User: The target is the CUB domain of mouse low-density lipoprotein receptor-related protein 12: CGQWLKYFYGTFNSPNYPDFYPPGSNCTWLIDTGDHRKVILRFTDFKLDGTGYGDYVKIYDGLEENPRKLLRVLTAFDSHAPLTVVSSSGQIRVHFCADKVNAARGFNATYQVD

The starting design is a 78-residue minibinder: SVYELIRRESEIWDRFTDVGKVKYLLTDERDALRKAGADKKLAKELSKIIKILDKIIKKIEKELKPISKKVDEALAAQ

Backbone model:
């Protein structure tokens, strides 16, 4: 699951949203606007299952899964919306990984260039 | 500017997350004590602390809501 998102604005969500995401989900969204302007990524709803550290959303500045470019790691502790992450460029990578134990409704996200 | 509003929102959000982490850890310890049938007095004291943390979280949420509304309005105007 996941998507290439090429427009200067858009929306995406966890699988099954607003129903519970499938356990074992591993999804990637690549936002690549073709524009140099910063991307403002905003989660309008966010709820992850809080048992352990198995469910997370990692957000990278750019398209690569580069630890030095990691902007935010969101977990069940961040289950409050809205949440905003701002890139340095027109590119963001979002990685959602869920373990195989329990789930929650997940998230809905929007983005736009500045 | 919208960036200043976003920065303020993020600062308040970080406090929410920090308190939530503490609450989660105490909840996990309390539940472990209950499962083991051990130290019922400590488990009760942990529950009192967790309730206080819930009140703090609610206060942080109240501070966050008006700022988040301003961010939403600023983004919609772009």
């Amino acid at each position: 699951c996941g998507q290439w998102l090429k427009y200067f604005y858009g929306t995406f969500n966890s699988p099954n949203y607003p129903d519970f995401y499938p356990p074992g989900s591993n999804c990637t969204w690549l936002i690549d606007t073709g524009d140099h302007r910063k991307v403002i990524l905003r989660f309008t709803d966010f709820k992850l299952d809080g048992t352990g550290y198995g469910d997370y959303v990692k957000i990278y500045d750019g398209l690569e899964e580069n630890p030095r470019k990691l902007l935010r790691v969101l977990t069940a502790f961040d289950s409050h919306a809205p949440l905003t992450v701002v890139s340095s460029s027109g590119q963001i990578r979002v990685h959602f990984c869920a373990d195989k134990v329990n789930a929650a409704r997940g998230f809905n996200a929007t983005y736009q260039v500045d | 500017s919208v960036y200043e509003l976003i920065r303020r929102e993020s600062e308040i959000w970080d406090r929410f997350t920090d308190v939530g982490k503490v609450k989660y850890l105490l909840t996990d310890e309390r539940d472990a004590l209950r499962k083991a049938g051990a130290d019922k007095k400590l488990a009760k004291e942990l529950s009192k602390i967790i309730k206080i943390l819930d009140k703090i979280i609610k206060k942080i949420e109240k501070e966050l809501k008006p700022i988040s509304k301003k961010v939403d309005e600023a983004l919609a105007a772009q």

How does it sit?

Expert: All structures and rankings here are computed, and none is backed by experiment. The binder lays two helices across the target's strands and an adjoining loop. On helix 1, Tyr3 and Ile6 cover the target's Val86, Glu9 pairs with its Arg42, and Asp14 with its Arg72. Farther along, the binder's Trp13, Phe16, Thr17, Lys21 and Tyr24 line the target loop from Phe77 to His80. On helix 2, Ser68, Val71 and Asp72 gather around the target's Arg42, while Leu75 rests against its Ile40 and Gln112.

User: Taking the best design so far as the parent each time, what does p.Tyr24Phe do to the binder?

Expert: The candidate ranks about level with the parent, which stays. Tyr24, on helix 1, leans against the target's Phe77. Phenylalanine keeps that contact and also reaches the target's Tyr53, so the hydroxyl seems dispensable, though the added contact brings no clear gain.

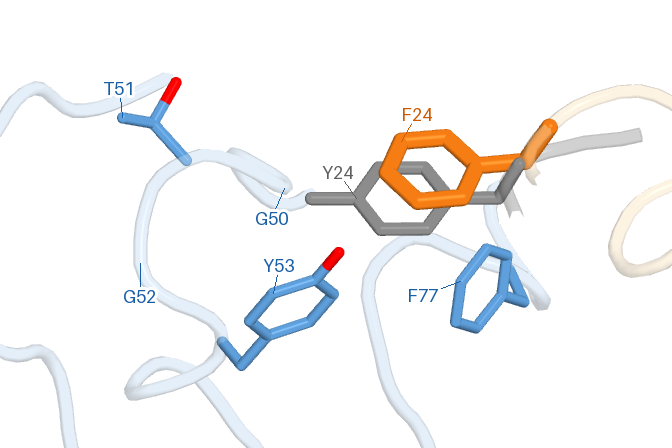
The p.Tyr24Phe swap near the target's Tyr53 and Phe77, with the old side chain gray, the new one orange and target residues blue. Only one of the repeated predictions is pictured each time, with dashes for its possible hydrogen bonds; the discussion ignores those that don't recur across predictions.

User: What about p.Val71Asn/p.Gln78Lys?

Expert: Predicted affinity is lower, and the pair is dropped. In the parent, Val71 lies against the target's Arg42, and Gln78, at the binder's tail, hydrogen bonds to the target's Gln112 and Asp114. The candidate cannot be placed reliably, so its contacts are unknown and neither swap can be singled out.

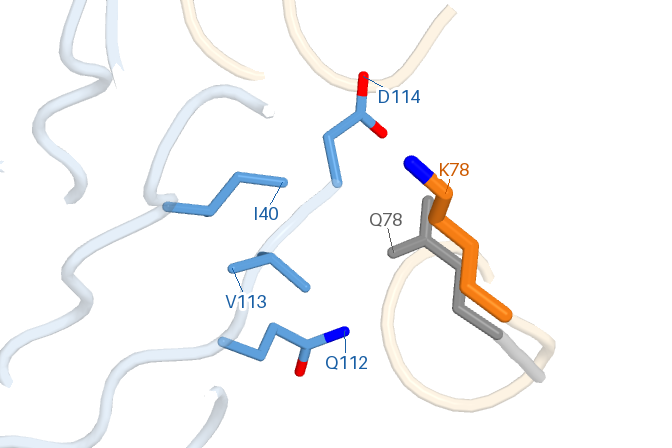
The p.Gln78Lys swap, laid onto the parent's pose, near the target's Gln112 and Asp114.

User: And p.Ser10Gln/p.Tyr24Phe?

Expert: This one ranks higher and becomes the parent. Ser10, on helix 1, only grazes the target's Thr84, whereas the longer glutamine hydrogen bonds to that residue's backbone. Phe24 again meets the target's Tyr53 and Phe77. Since p.Tyr24Phe alone is neutral, the gain probably comes from Gln10 reaching the strand.

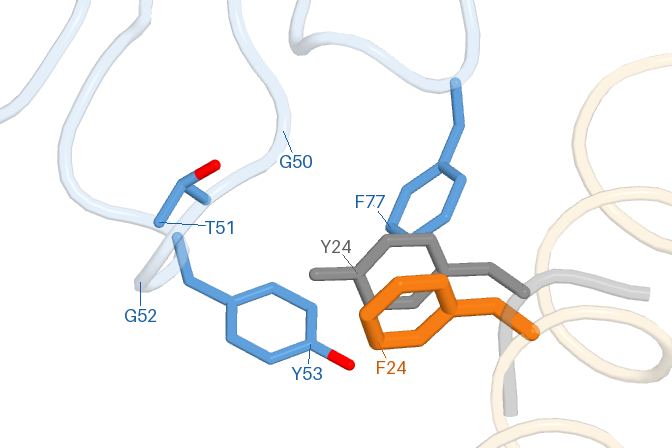
The p.Tyr24Phe swap beside the target's Tyr53 and Phe77.

User: How does p.Gln10Asp/p.Asp72Ala fare?

Expert: It ranks lower and is set aside. Gln10's bond to the target's Thr84 backbone disappears, as does Asp72's salt bridge with the target's Arg42. The binder adopts a different pose, with Asp10 pairing with the target's Lys47 and Ala72 skimming its Tyr17, Pro18, Asp45 and Arg105. Either lost link might have helped hold the earlier arrangement.

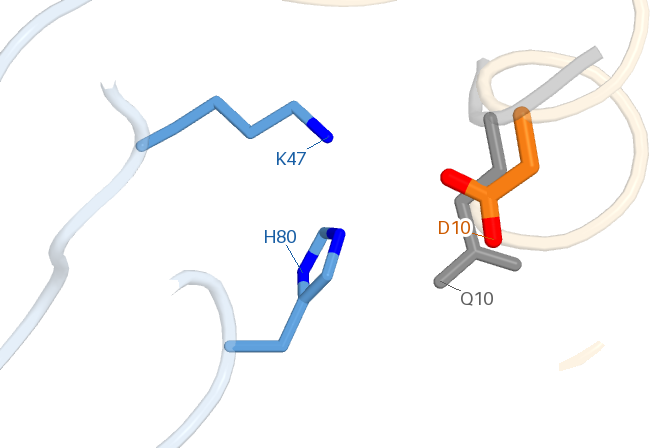
The p.Gln10Asp swap near the target's Lys47 and His80, with the old binder laid onto the new pose.

User: What happens with p.Trp13Asn?

Expert: Predicted affinity is higher, and Asn13 is carried forward. Trp13, in the middle of helix 1, hydrogen bonds to the target's Asp78 and spreads over its His80, Ala81 and Leu83. Asparagine keeps the Leu83 contact and hydrogen bonds to the backbone of the target's Pro82. A compact amide that matches the loop's backbone may suit this spot better than a broad ring.

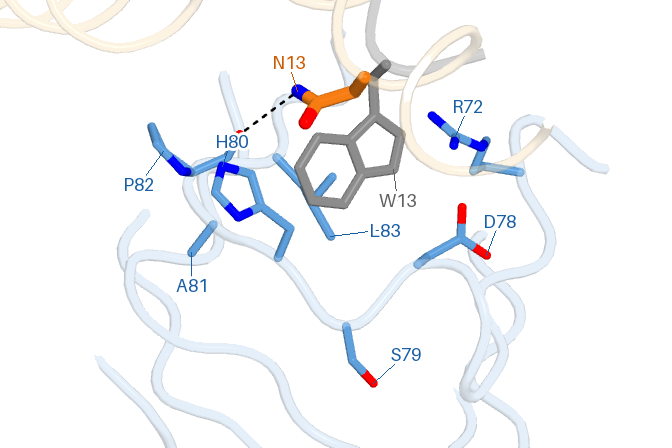
The p.Trp13Asn swap among the target's Asp78, His80, Pro82 and Leu83.

User: And p.Phe16Tyr?

Expert: The ranking hardly moves, so Phe16 stays. Either ring, projecting from helix 1, sits against the target's His80, and the added hydroxyl finds no partner on the target.

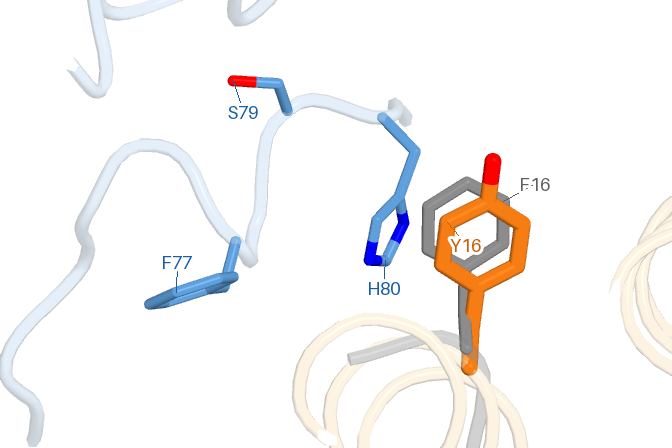
The p.Phe16Tyr swap beside the target's Phe77, Ser79 and His80.

User: What does p.Leu75Lys do?

Expert: Predicted affinity is far lower, and the parent keeps Leu75. Near the end of helix 2, that leucine nestles against the target's Ile40 and Gln112, and a backbone hydrogen bond also links it to Gln112. With lysine, no dependable binding arrangement emerges. A positive charge is plausibly a poor fit on a greasy patch close to the target's Arg42.

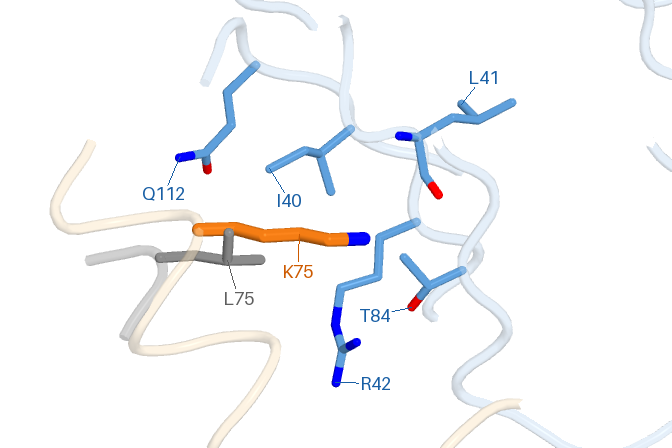
The p.Leu75Lys swap, laid onto the parent's pose, near the target's Ile40, Arg42 and Gln112.

User: How about p.Ser68Glu?

Expert: Predicted affinity is essentially unchanged, and the swap is not kept. On helix 2, serine and glutamate both touch the target's Pro82 and share a backbone hydrogen bond with its Arg42, an interaction that may depend little on the side chain. The new acid forms no salt bridge. Elsewhere, the binder's Tyr3 gains contact with the target's Lys38.

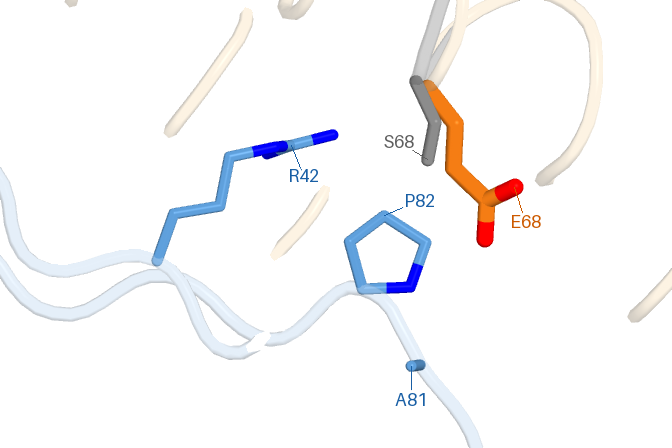
The p.Ser68Glu swap beside the target's Arg42, Ala81 and Pro82.

User: What comes of p.Asn13Ile/p.Phe16Ile?

Expert: The candidate ranks far lower and is discarded. Ile13 still meets the target's Leu83, but its side chain cannot replace asparagine's hydrogen bond to the Pro82 backbone. Ile16 touches the target's His80, as phenylalanine does, and the binder's Ile6 loses the target's Val86. The missing bond may matter, but the two swaps cannot be separated.

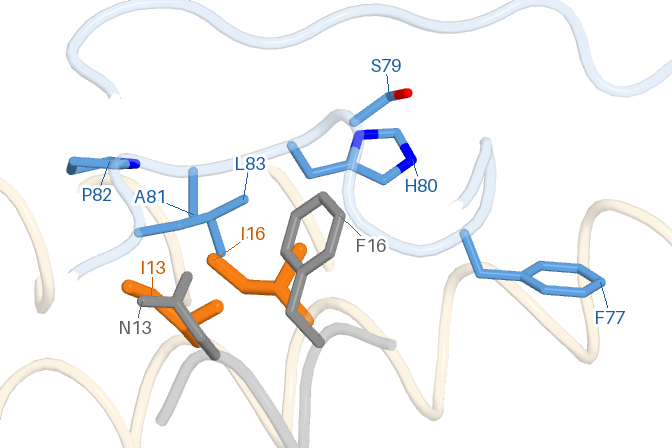
The p.Asn13Ile/p.Phe16Ile swaps near the target's His80, Pro82 and Leu83.

User: And p.Asn13Ser?

Expert: It ranks lower, so Asn13 remains. Serine only brushes the target's His80, Pro82 and Leu83, with no hydrogen bond to the Pro82 backbone. The binder's Gln10 also switches from the target's Thr84 backbone to its Arg72. Being polar is apparently not enough at position 13, where asparagine's reach seems to count.

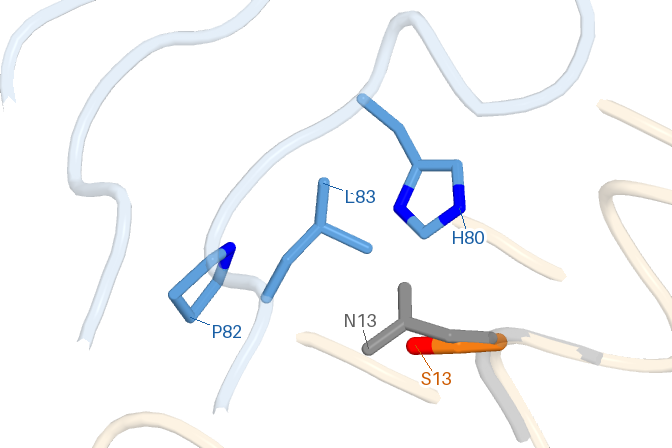
The p.Asn13Ser swap beside the target's His80, Pro82 and Leu83.

User: What about p.Val71Ala?

Expert: Predicted affinity is much lower, and valine stays. Val71 presses against the target's Arg42 from helix 2, while alanine scarcely reaches it. The binder also loses Ser68's backbone hydrogen bond with Arg42 and Ile6's contact with the target's Val86. Valine's branched side chain likely braces the arginine and helps seat both helices.

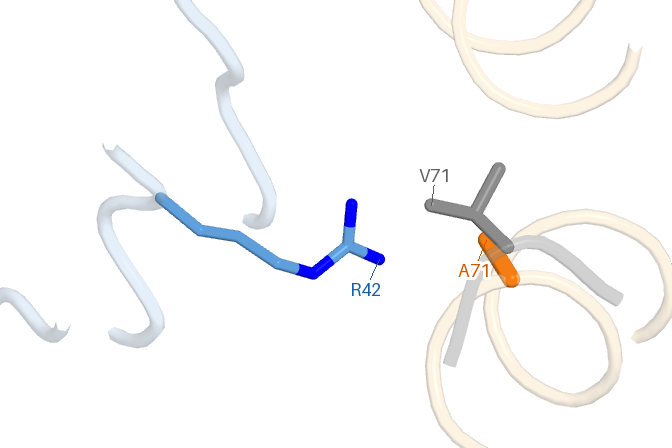
The p.Val71Ala swap next to the target's Arg42.

User: How does p.Glu61Leu compare?

Expert: It ranks higher, making it the new parent. Glu61, on helix 2, touches the target's His80 in the starting design but has no lasting target contact by this stage. Leucine settles against His80, and the binder's Phe16 gains contact with the target's Ser79. A moderate nonpolar side chain may help this loop fit against the helices.

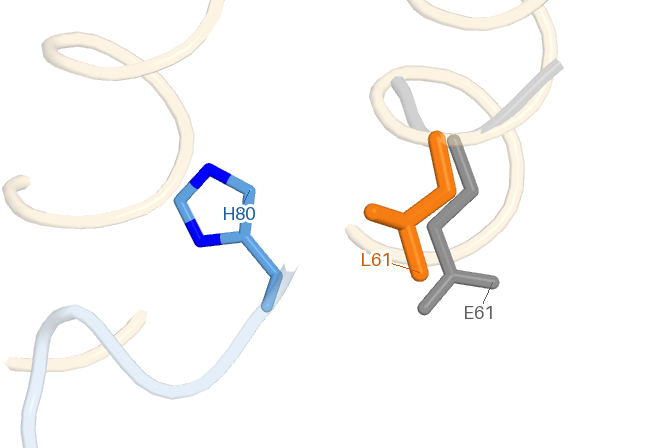
The p.Glu61Leu swap next to the target's His80.

User: With Leu61 in place, what does p.Phe16Tyr do?

Expert: Predicted affinity stays about the same, and Phe16 is retained. Both rings contact the target's Ser79 and His80, and tyrosine now adds a hydrogen bond to the Ser79 backbone. Such a bond may only repay the cost of shedding water from the hydroxyl.

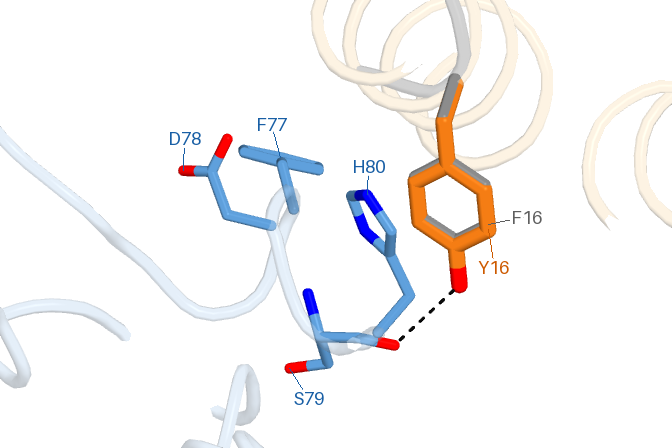
The p.Phe16Tyr swap beside the target's Ser79 and His80.

User: And p.Glu9Asp?

Expert: This candidate ranks far lower and is not kept. From helix 1, Glu9 forms a salt bridge with the target's Arg42 and a hydrogen bond with its Thr84. With aspartate, the binder's position becomes too uncertain to read. The charge is the same, so the side chain is probably too short to serve those partners, and aspartate also suits helices less well.

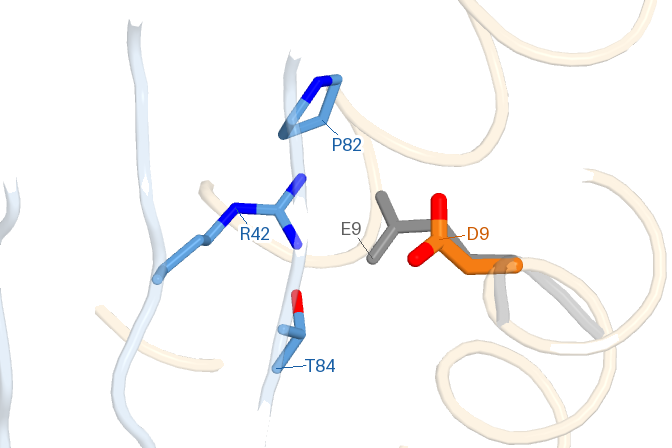
The p.Glu9Asp swap, laid onto the parent's pose, near the target's Arg42, Pro82 and Thr84.

User: What happens with p.Leu61Tyr?

Expert: Predicted affinity is far lower, leaving Leu61 in place. Tyrosine fails to maintain leucine's contact with the target's His80, or any other on the target. The binder's Phe16 loses the target's Ser79, although Thr17 gains a hydrogen bond to His80. The larger ring may not fit where leucine does.

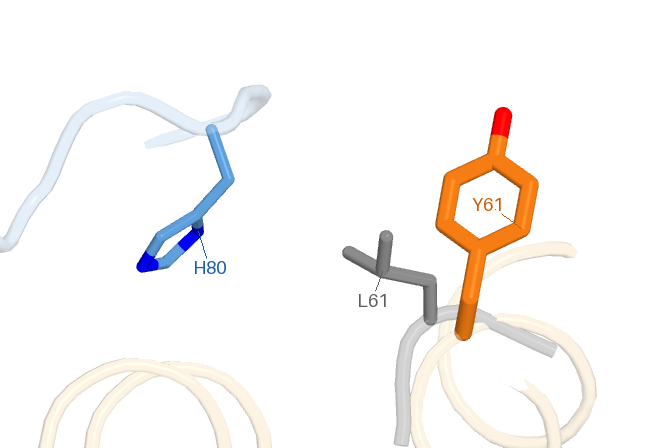
The p.Leu61Tyr swap near the target's His80.

User: How about p.Phe24Ile/p.Leu61Lys?

Expert: The pair ranks much lower, and neither swap is kept. Ile24 preserves phenylalanine's contacts with the target's Tyr53 and Phe77, but Lys61 gives up leucine's contact with its His80. The binder also loses a hydrogen bond from Asn13 to His80 and Phe16's contact with the target's Ser79. These losses cluster near position 61, though Ile24 may contribute too.

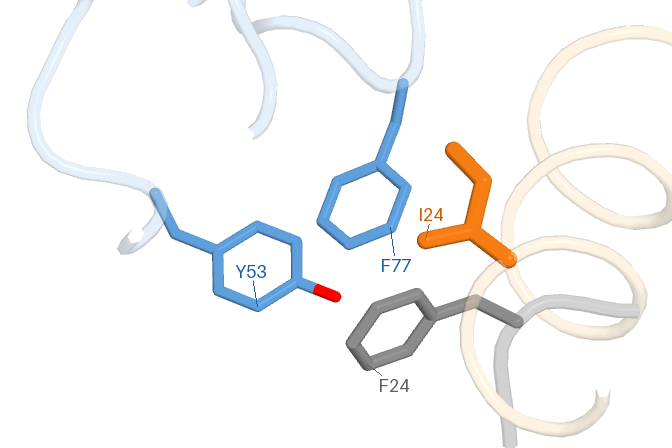
The p.Phe24Ile swap beside the target's Tyr53 and Phe77.

User: What does p.Val2Met/p.Pro66Ala do?

Expert: Predicted affinity is higher, and both swaps enter the parent. At the start of helix 1, Val2 makes no consistent target contact, whereas the longer methionine reaches the target's Ile40. Position 66 stays off the target with either residue, but replacing proline could steady helix 2. Either effect might explain the gain, which comes even as the binder's Asn13 and Leu61 stop nestling against the target's His80.

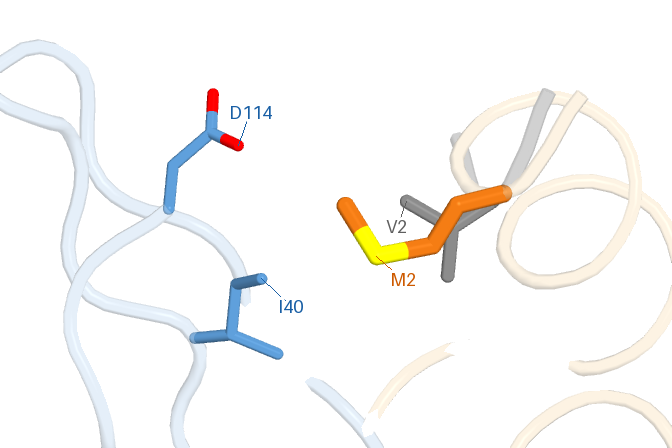
The p.Val2Met swap near the target's Ile40 and Asp114.

User: And p.Phe24Thr?

Expert: It ranks lower, so Phe24 stays. Threonine keeps contact with the target's Phe77 but loses its Tyr53, while the binder's Asn13 again lies against the target's His80. A small polar side chain probably covers this aromatic patch less well than a ring does.

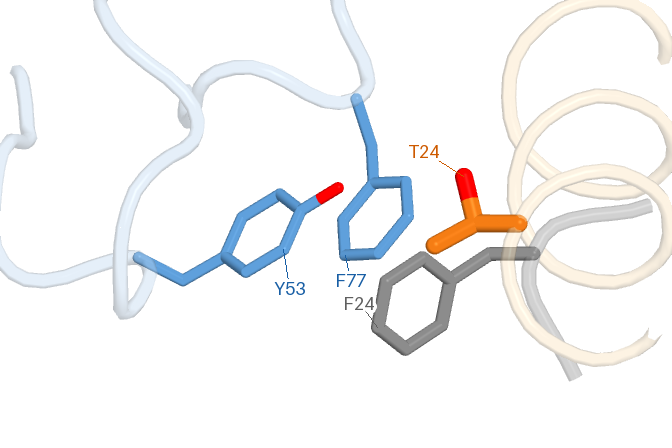
The p.Phe24Thr swap beside the target's Tyr53 and Phe77.

User: Which design comes out best overall?

Expert: The one carrying p.Val2Met/p.Ser10Gln/p.Trp13Asn/p.Tyr24Phe/p.Glu61Leu/p.Pro66Ala ranks far higher than the start, and its interface is predicted with confidence.

Its sequence is: SMYELIRREQEINDRFTDVGKVKFLLTDERDALRKAGADKKLAKELSKIIKILDKIIKKILKELKAISKKVDEALAAQ

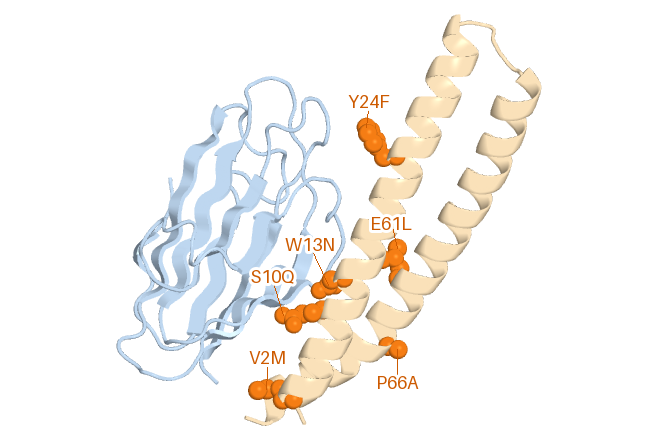
The whole final complex, with the target pale blue, the binder pale orange and the side chains that differ from the start as orange spheres.

User: So what does this target want from a binder?

Expert: The predictions favor surrounding the target's Arg42 with a long acid at binder position 9 and valine's nonpolar bulk at 71. Asp72 adds a salt bridge there, though its value is never isolated. The target's Ile40 appears to suit nonpolar cover from Leu75, and possibly Met2. Amides of suitable length do well against the target's backbone, with Gln10 at Thr84 and Asn13 at Pro82.

Along the target's loop, either phenylalanine or tyrosine serves at binder positions 16 and 24, facing His80 and Phe77 respectively. Leucine is favored at 61, although its His80 contact does not persist in the final model.

The predictions argue against shortening Glu9, shrinking Val71, or placing lysine at 75, tyrosine at 61, tryptophan or serine at 13, or threonine at 24. They favor side chains whose size and chemistry fit each site, since an extra contact alone does not reliably raise predicted affinity.